The binder covers a mostly helical surface on a nucleotide modification associated domain-containing protein from Gottschalkiaceae. Nonpolar side chains lie there among glutamates, beside a short loop bearing a tyrosine. The binder is a nanobody, numbered sequentially along its chain. All structures and binding effects here are predictions from modelled interfaces, not measurements.

Target sequence: MIEFVEDSEEADNVYVDNNYTYVDNDKIRLHEGICKSLNHMYRAKNADYGDSFTKVREEYPNVVLIHLMEKIERLKTIDKNMTTKVDESREDTLKDIANYCIMELVEMQMENK

Starting nanobody: EVQLVESGGGLVQPGGSLRLSCAASGSTIRPDVSAWYRQAPGKGRELVAGITSSGSTLYADSVKGRFTISRDNAKNTLYLQMNSLRPEDTAVYYCAFLASPPGSDDRHLYWGQGTLVTVSS

Predicted starting complex, target first:
């Protein structure tokens, strides 16, 4: 199906024979871009979030679970209430979850050094 | 300034029960997650139980089936019902509230000074 681009003999525009490769490349590119965005968010807040998370974690082990419980509850509320503003909050909430998980992994790796 | 105050600790025999309470003083905050931690003598703190504003719960394996976390939203009070108590449950119990301060997107963990539970013959 398709159609469009006749200026190029590029099979990529039709994708009949290379569909899996194109889809895999797009998902790989999107995944990399999302990871870079998450790192950018972390770098912008590093002094406030990184040090604070480490200090609280030292006194309250597994505090990441408490943060994840809150974020999962928010996703449930968003999914019940399906609005445009709520949909934007869903992406933000998923990014927060990802960064809390990455932050815990960072702490675990720092402990092994 | 928000300060959490625990109550209900004390001395109890093995197999006994206690109910801990926790409330905020000074001003009312409504937490997104509330939790109980405990610290046994000579040990680090450990998470005991957590509960969300909608009632979803989490328990440490060591207390499942014996402890029940609950929250009275009308009273803004967190509870821990502790049944079938054992000597290894002896600890200072701390409540914690995860909430955003007014005007902030960041979640902050508030906690109290703790209440002592001693389980001994």
């Amino acid at each position: 199906m398709i159609e469009f681009v006749e200026d190029s003999e590029e099979a990529d525009n039709v994708y009949v024979d290379n569909n899996y490769t194109y889809v895999d490349n797009d998902k790989i590119r999107l995944h990399e871009g999302i990871c870079k965005s998450l790192n950018h968010m972390y770098r912008a807040k590093n002094a406030d979030y990184g040090d604070s998370f480490t200090k609280v974690r030292e006194e309250y082990p597994n505090v990441v679970l408490i943060h994840l419980m809150e974020k999962i509850e928010r996703l449930k509320t968003i999914d019940k209430n399906m609005t445009t503003k709520v949909d934007e909050s869903r992406e933000d909430t998923l990014k927060d979850i990802a960064n809390y998980c990455i932050m815990e992994l960072v702490e675990m790796q720092m402990e092994n050094k | 300034e928000v300060q959490l105050v625990e109550s209900g600790g004390g001395l109890v025999q093995p197999g006994g029960s206690l109910r801990l309470s926790c409330a905020a003083s000074g001003s009312t905050i409504r937490p997104d997650v509330s939790a109980w931690y405990r610290q046994a003598p000579g040990k680090g703190r450990e998470l005991v139980a957590g509960i969300t504003s909608s009632g979803s719960t989490l328990y440490a394996d060591s207390v499942k089936g014996r402890f029940t976390i609950s929250r009275d939203n009308a009273k803004n009070t967190l509870y821990l019902q502790m049944n079938s108590l054992r000597p290894e449950d002896t600890a200072v119990y701390y409540c914690a509230f995860l909430a955003s301060p007014p005007g902030s997107d960041d979640r902050h963990l508030y906690w109290g000074q703790g209440t002592l539970v001693t389980v001994s013959s």

Swaps always refer to the binder. Each trial modifies the reference, the best design so far, and is compared with it.

V33->I + T52->W + D106->P renders the binder far less potent in prediction. In the reference, V33 of CDR1 rests on target I66, M69 and E70, T52 of CDR2 hydrogen-bonds to target E73, and D106 of CDR3 to target Y49. The variant has no reliable pose. Tryptophan may crowd the helix, but any of the swaps could contribute.

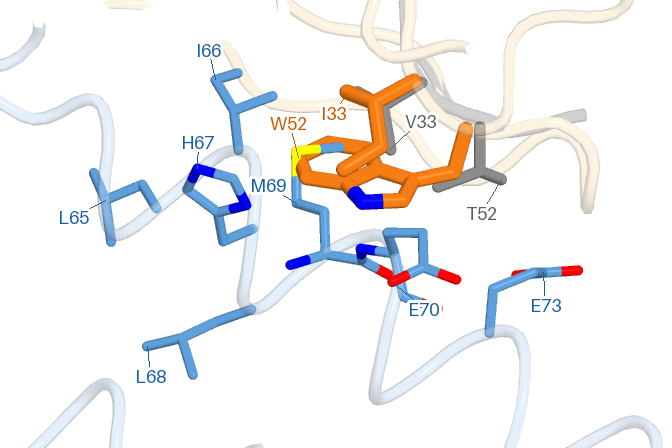
T52->W and V33->I overlaid on the reference pose near target I66, M69, E70 and E73, with old side chains gray, new ones orange and target residues blue. Each close-up shows one of several predicted models, with close polar atoms joined by dashes; the text goes by what most predictions agree on, which may be fewer bonds.

For A35->Y + T52->R, the model expects binding to fall sharply. A35 of CDR1 only grazes target I66, while T52 lies against target M69 and E73. Arginine could in principle pair with E73, yet no convincing complex emerges, perhaps because both replacements need more room.

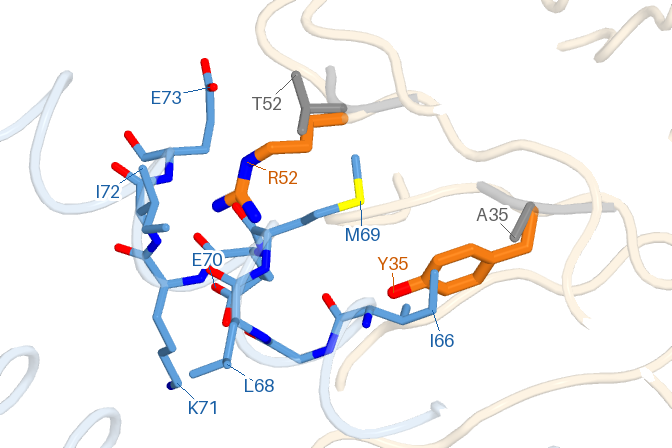
T52->R and A35->Y overlaid on the reference pose near target I66, M69 and E73.

Provided S54->G + L58->K + D106->T is present, the binder's predicted hold loosens greatly. The reference has hydrogen bonds from S54 to target E73 and D106 to target Y49, with L58 of CDR2 against target L65 and M69. The variant cannot be placed confidently. A charge on that greasy patch is a plausible cause.

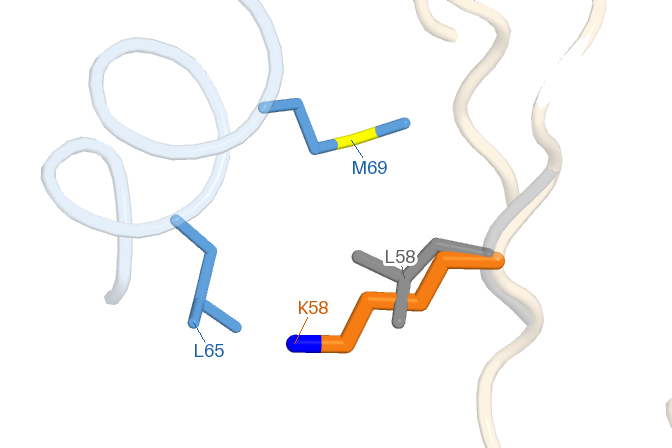
L58->K overlaid on the reference pose beside target L65 and M69.

Let's talk about S54->G + S56->M. It helps predicted binding and becomes the reference. Glycine gives up the hydrogen bond to target E73, but methionine settles on target M69 and I72, where serine offered only glancing contact. The binder's framework R45 also gains a salt bridge to target E59. The added nonpolar packing probably outweighs the lost bond.

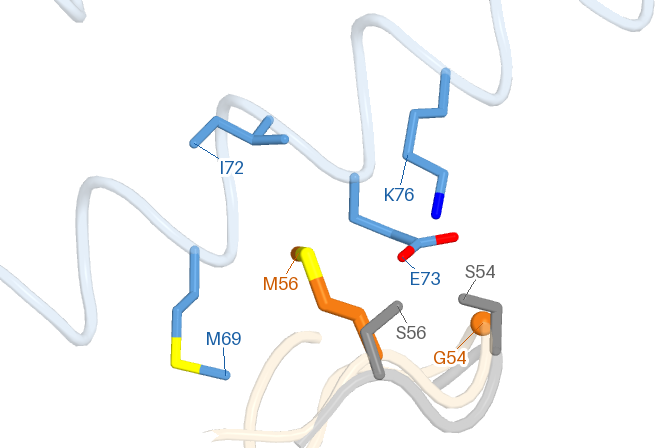
S56->M and S54->G near target M69, I72, E73 and K76.

Variant T57->A + L109->I, modelled against the target, shows essentially no change in affinity, so the reference stays. T57 of CDR2 loses a marginal contact with target M69. In CDR3, isoleucine gives up leucine's packing on target Y60 and merely brushes target V63 and H67, apparently at little net cost.

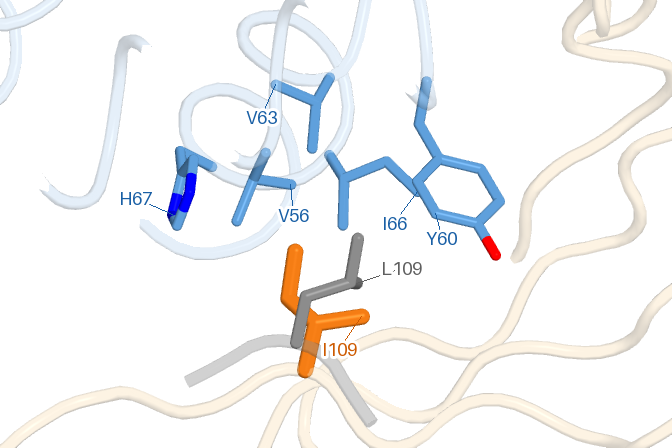
L109->I among target Y60, V63 and H67.

Predicted affinity after S53->V + G54->N + L98->I stands below that of the reference. Binder residue 53 remains peripheral, and asparagine adds a hydrogen bond to target E73. In CDR3, isoleucine keeps leucine's contacts with target I66 and H67 but loses E70. Its earlier branching may fit less well, and the new bond does not rescue the combination.

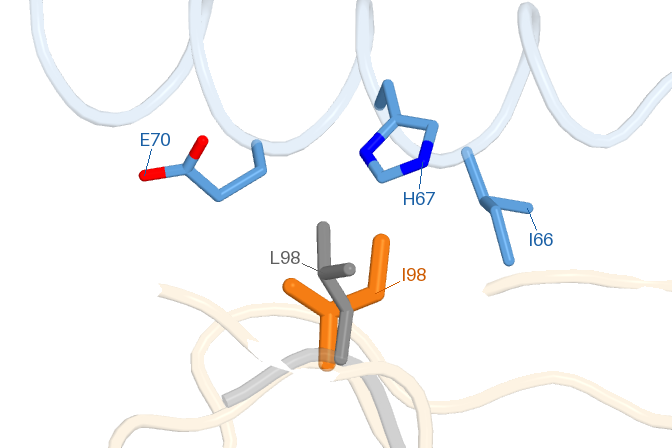
L98->I facing target I66, H67 and E70.

T52->Y + L98->R renders the binder much less potent, by prediction, and leaves no dependable pose. A large ring replaces the threonine bonded to target E73, and a charge replaces the leucine covering target I66. Crowding and charge burial are both reasonable suspects.

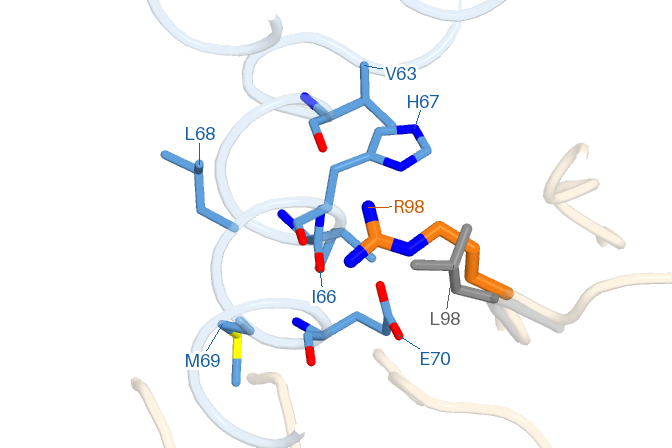
L98->R overlaid on the reference pose near target I66, H67 and E70.

For I51->M + L98->S, the model expects binding to drop steeply. Residue 51 of CDR2 skims target M69 either way. Serine only grazes target I66 and E70, where leucine packed, and binder L109 loses contact with target Y60. This suggests that position 98 supplies nonpolar bulk supporting the neighboring interface.

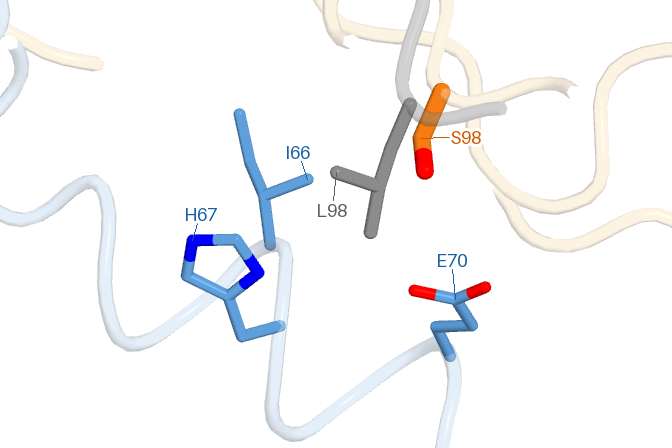
L98->S beside target I66, H67 and E70.

With S34->M + T52->A + L109->F present, the binder's hold is expected to tighten, and this variant becomes the reference. Phenylalanine spans target V56, Y60 and V63, whereas leucine packed only on Y60. Alanine loses threonine's hydrogen bond and its contact with target M69, but the binder's G54 backbone now bonds to target E73, and its M56 packs there too. Binder R45 shifts its hydrogen bond from target Y60 to the E59 backbone, while M34 makes no lasting contact. The ring's wider coverage is a likely contributor, though it is not tested alone.

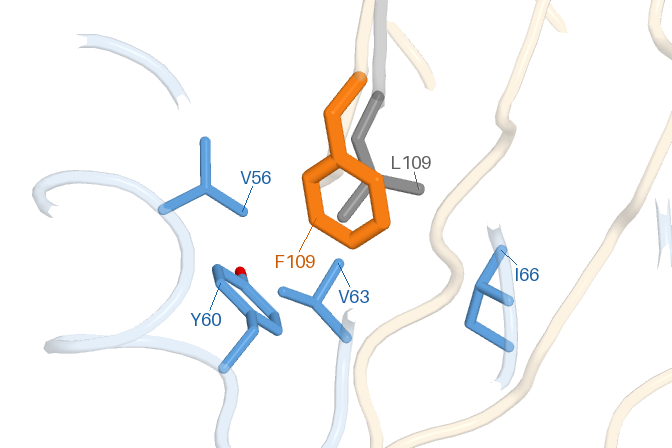
L109->F against target V56, Y60 and V63.

Consider D32->R + A52->Y + M56->Y. It badly hurts predicted binding, with no trustworthy pose. Arginine should suit target E70 better than the aspartate of CDR1 does. However, two rings replace the alanine on target E73 and the flexible methionine on target M69, I72 and E73, possibly overfilling that space.

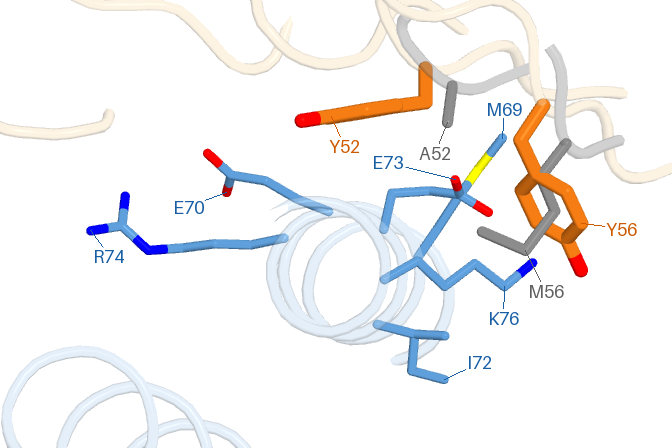
M56->Y and A52->Y near target M69, I72 and E73.

Variant D32->S + G55->N + F109->P shows a large computed loss in affinity. Serine removes a like-charge pairing and hydrogen-bonds to target E70, while residue 55 stays at the fringe of target E73. Proline retains only target V56 of phenylalanine's three partners. Lost aromatic packing or an altered CDR3 backbone may outweigh the polar gains, which include new bonds from binder S53 to target E73.

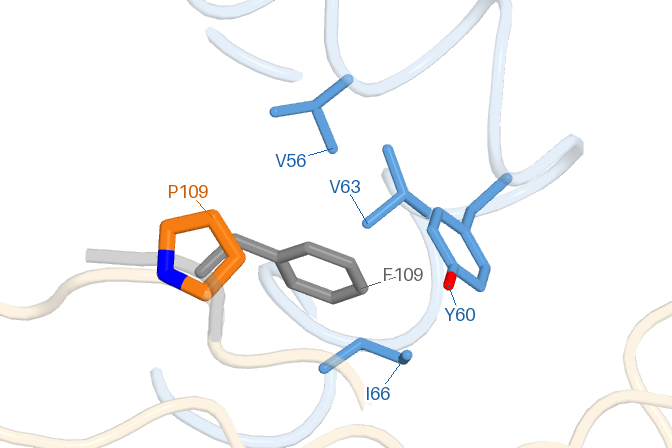
F109->P near target V56, Y60 and V63.

Modelled affinity after D32->K + S53->A + P101->H stands above that of the reference, so these swaps carry forward. Lysine packs on target E70 without aspartate's repulsion, although no salt bridge appears. The backbones of binder A53 and G55 gain hydrogen bonds to target E73. Binder R45 returns its bond to target Y60, binder L98 loses contact with target E70, and H101 of CDR3 has no steady partner. Charge relief and backbone bonding plausibly share the credit.

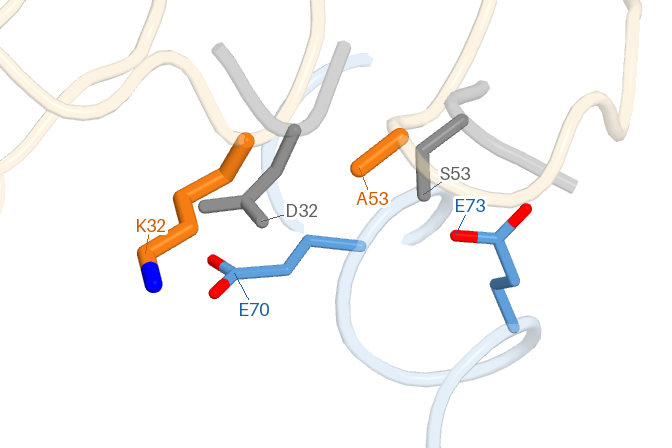
D32->K and S53->A beside target E70 and E73.

A35->K + R107->Y + F109->Y is predicted to render the binder far less potent, and no reliable pose forms. Tyrosine cannot keep the salt bridge from R107 of CDR3 to target E70. The other swaps bring a charge toward target I66 and a hydroxyl toward target V56 and V63, both potentially costly to bury.

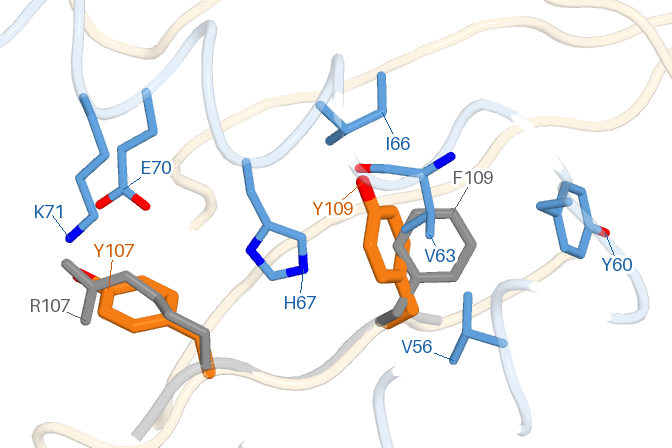
F109->Y and R107->Y overlaid on the reference pose near target V56, Y60, V63 and E70.

For K32->R + G55->L + L98->H, the model expects binding to fall a long way. Arginine still packs on target E70, and residue 55 keeps its backbone bond to target E73. Histidine holds target I66 but loses H67, and binder M56 loses its packing and backbone bond with target E73. Both CDR3 and CDR2 seem to fit less closely.

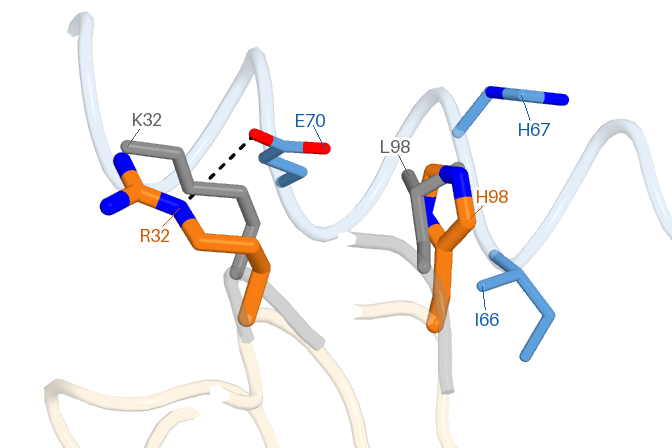
L98->H and K32->R near target I66, H67 and E70.

Provided K32->N + L58->I + D106->E is present, the modelled hold loosens. Residues 32 and 58 still pack on target E70 and M69, respectively, and glutamate reaches target Y49, which aspartate no longer contacts steadily. However, the positive charge near target E70 is gone from position 32, and binder M56 again disengages from target E73. The contacts do not single out a cause.

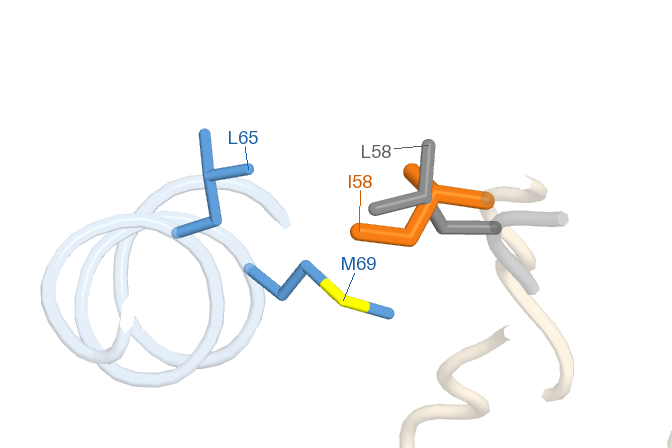
L58->I beside target L65 and M69.

Let's talk about G50->V + F109->G. It severely hurts predicted binding and yields no convincing pose. Valine adds bulk where the glycine of CDR2 just brushes target M69. Glycine at 109 removes the ring covering target V56, Y60 and V63, probably leaving a cavity.

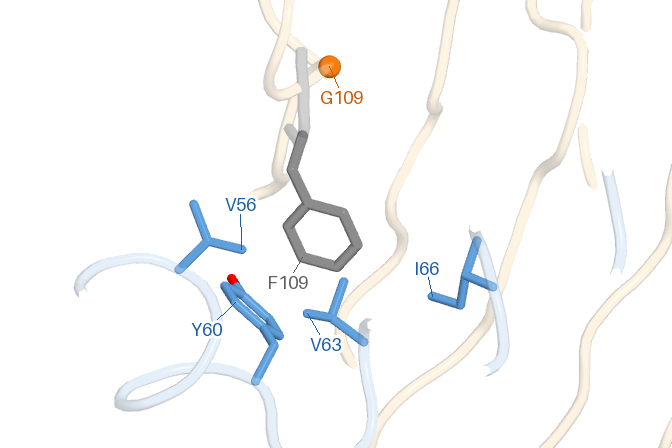
F109->G near target V56, Y60 and V63.

The best design carries D32->K + S34->M + T52->A + S53->A + S54->G + S56->M + P101->H + L109->F. It is predicted to bind far better than the start, with moderate confidence in its interface.

Final nanobody: EVQLVESGGGLVQPGGSLRLSCAASGSTIRPKVMAWYRQAPGKGRELVAGIAAGGMTLYADSVKGRFTISRDNAKNTLYLQMNSLRPEDTAVYYCAFLASHPGSDDRHFYWGQGTLVTVSS

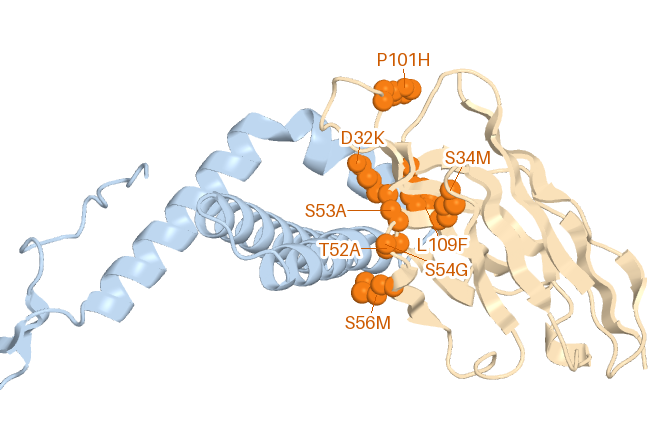
The final complex, with the target pale blue, the binder pale orange and side chains that differ from the start as orange spheres.

The predictions favor nonpolar coverage of this target, with polar partners for its glutamates. Binder F109 covers target V56, Y60 and V63, joined at Y60 by framework Y37, R45 and W111. Binder V33, L47, M56, L58 and L98 cover the helix from target L65 to I72. Target E59 pairs with binder R45, and target E70 with binder R107, with lysine at 32 alongside. Target E73 appears best served by a compact CDR2 offering backbone hydrogen bonds from residues 53 to 56.

Since every trial combines swaps, these preferences remain inferences. The predictions argue against large side chains at binder positions 35 and 52, replacing leucine at 98, glycine or proline at 109, and charges on the nonpolar patch. They give little support to adding a hydrogen bond at the expense of packing.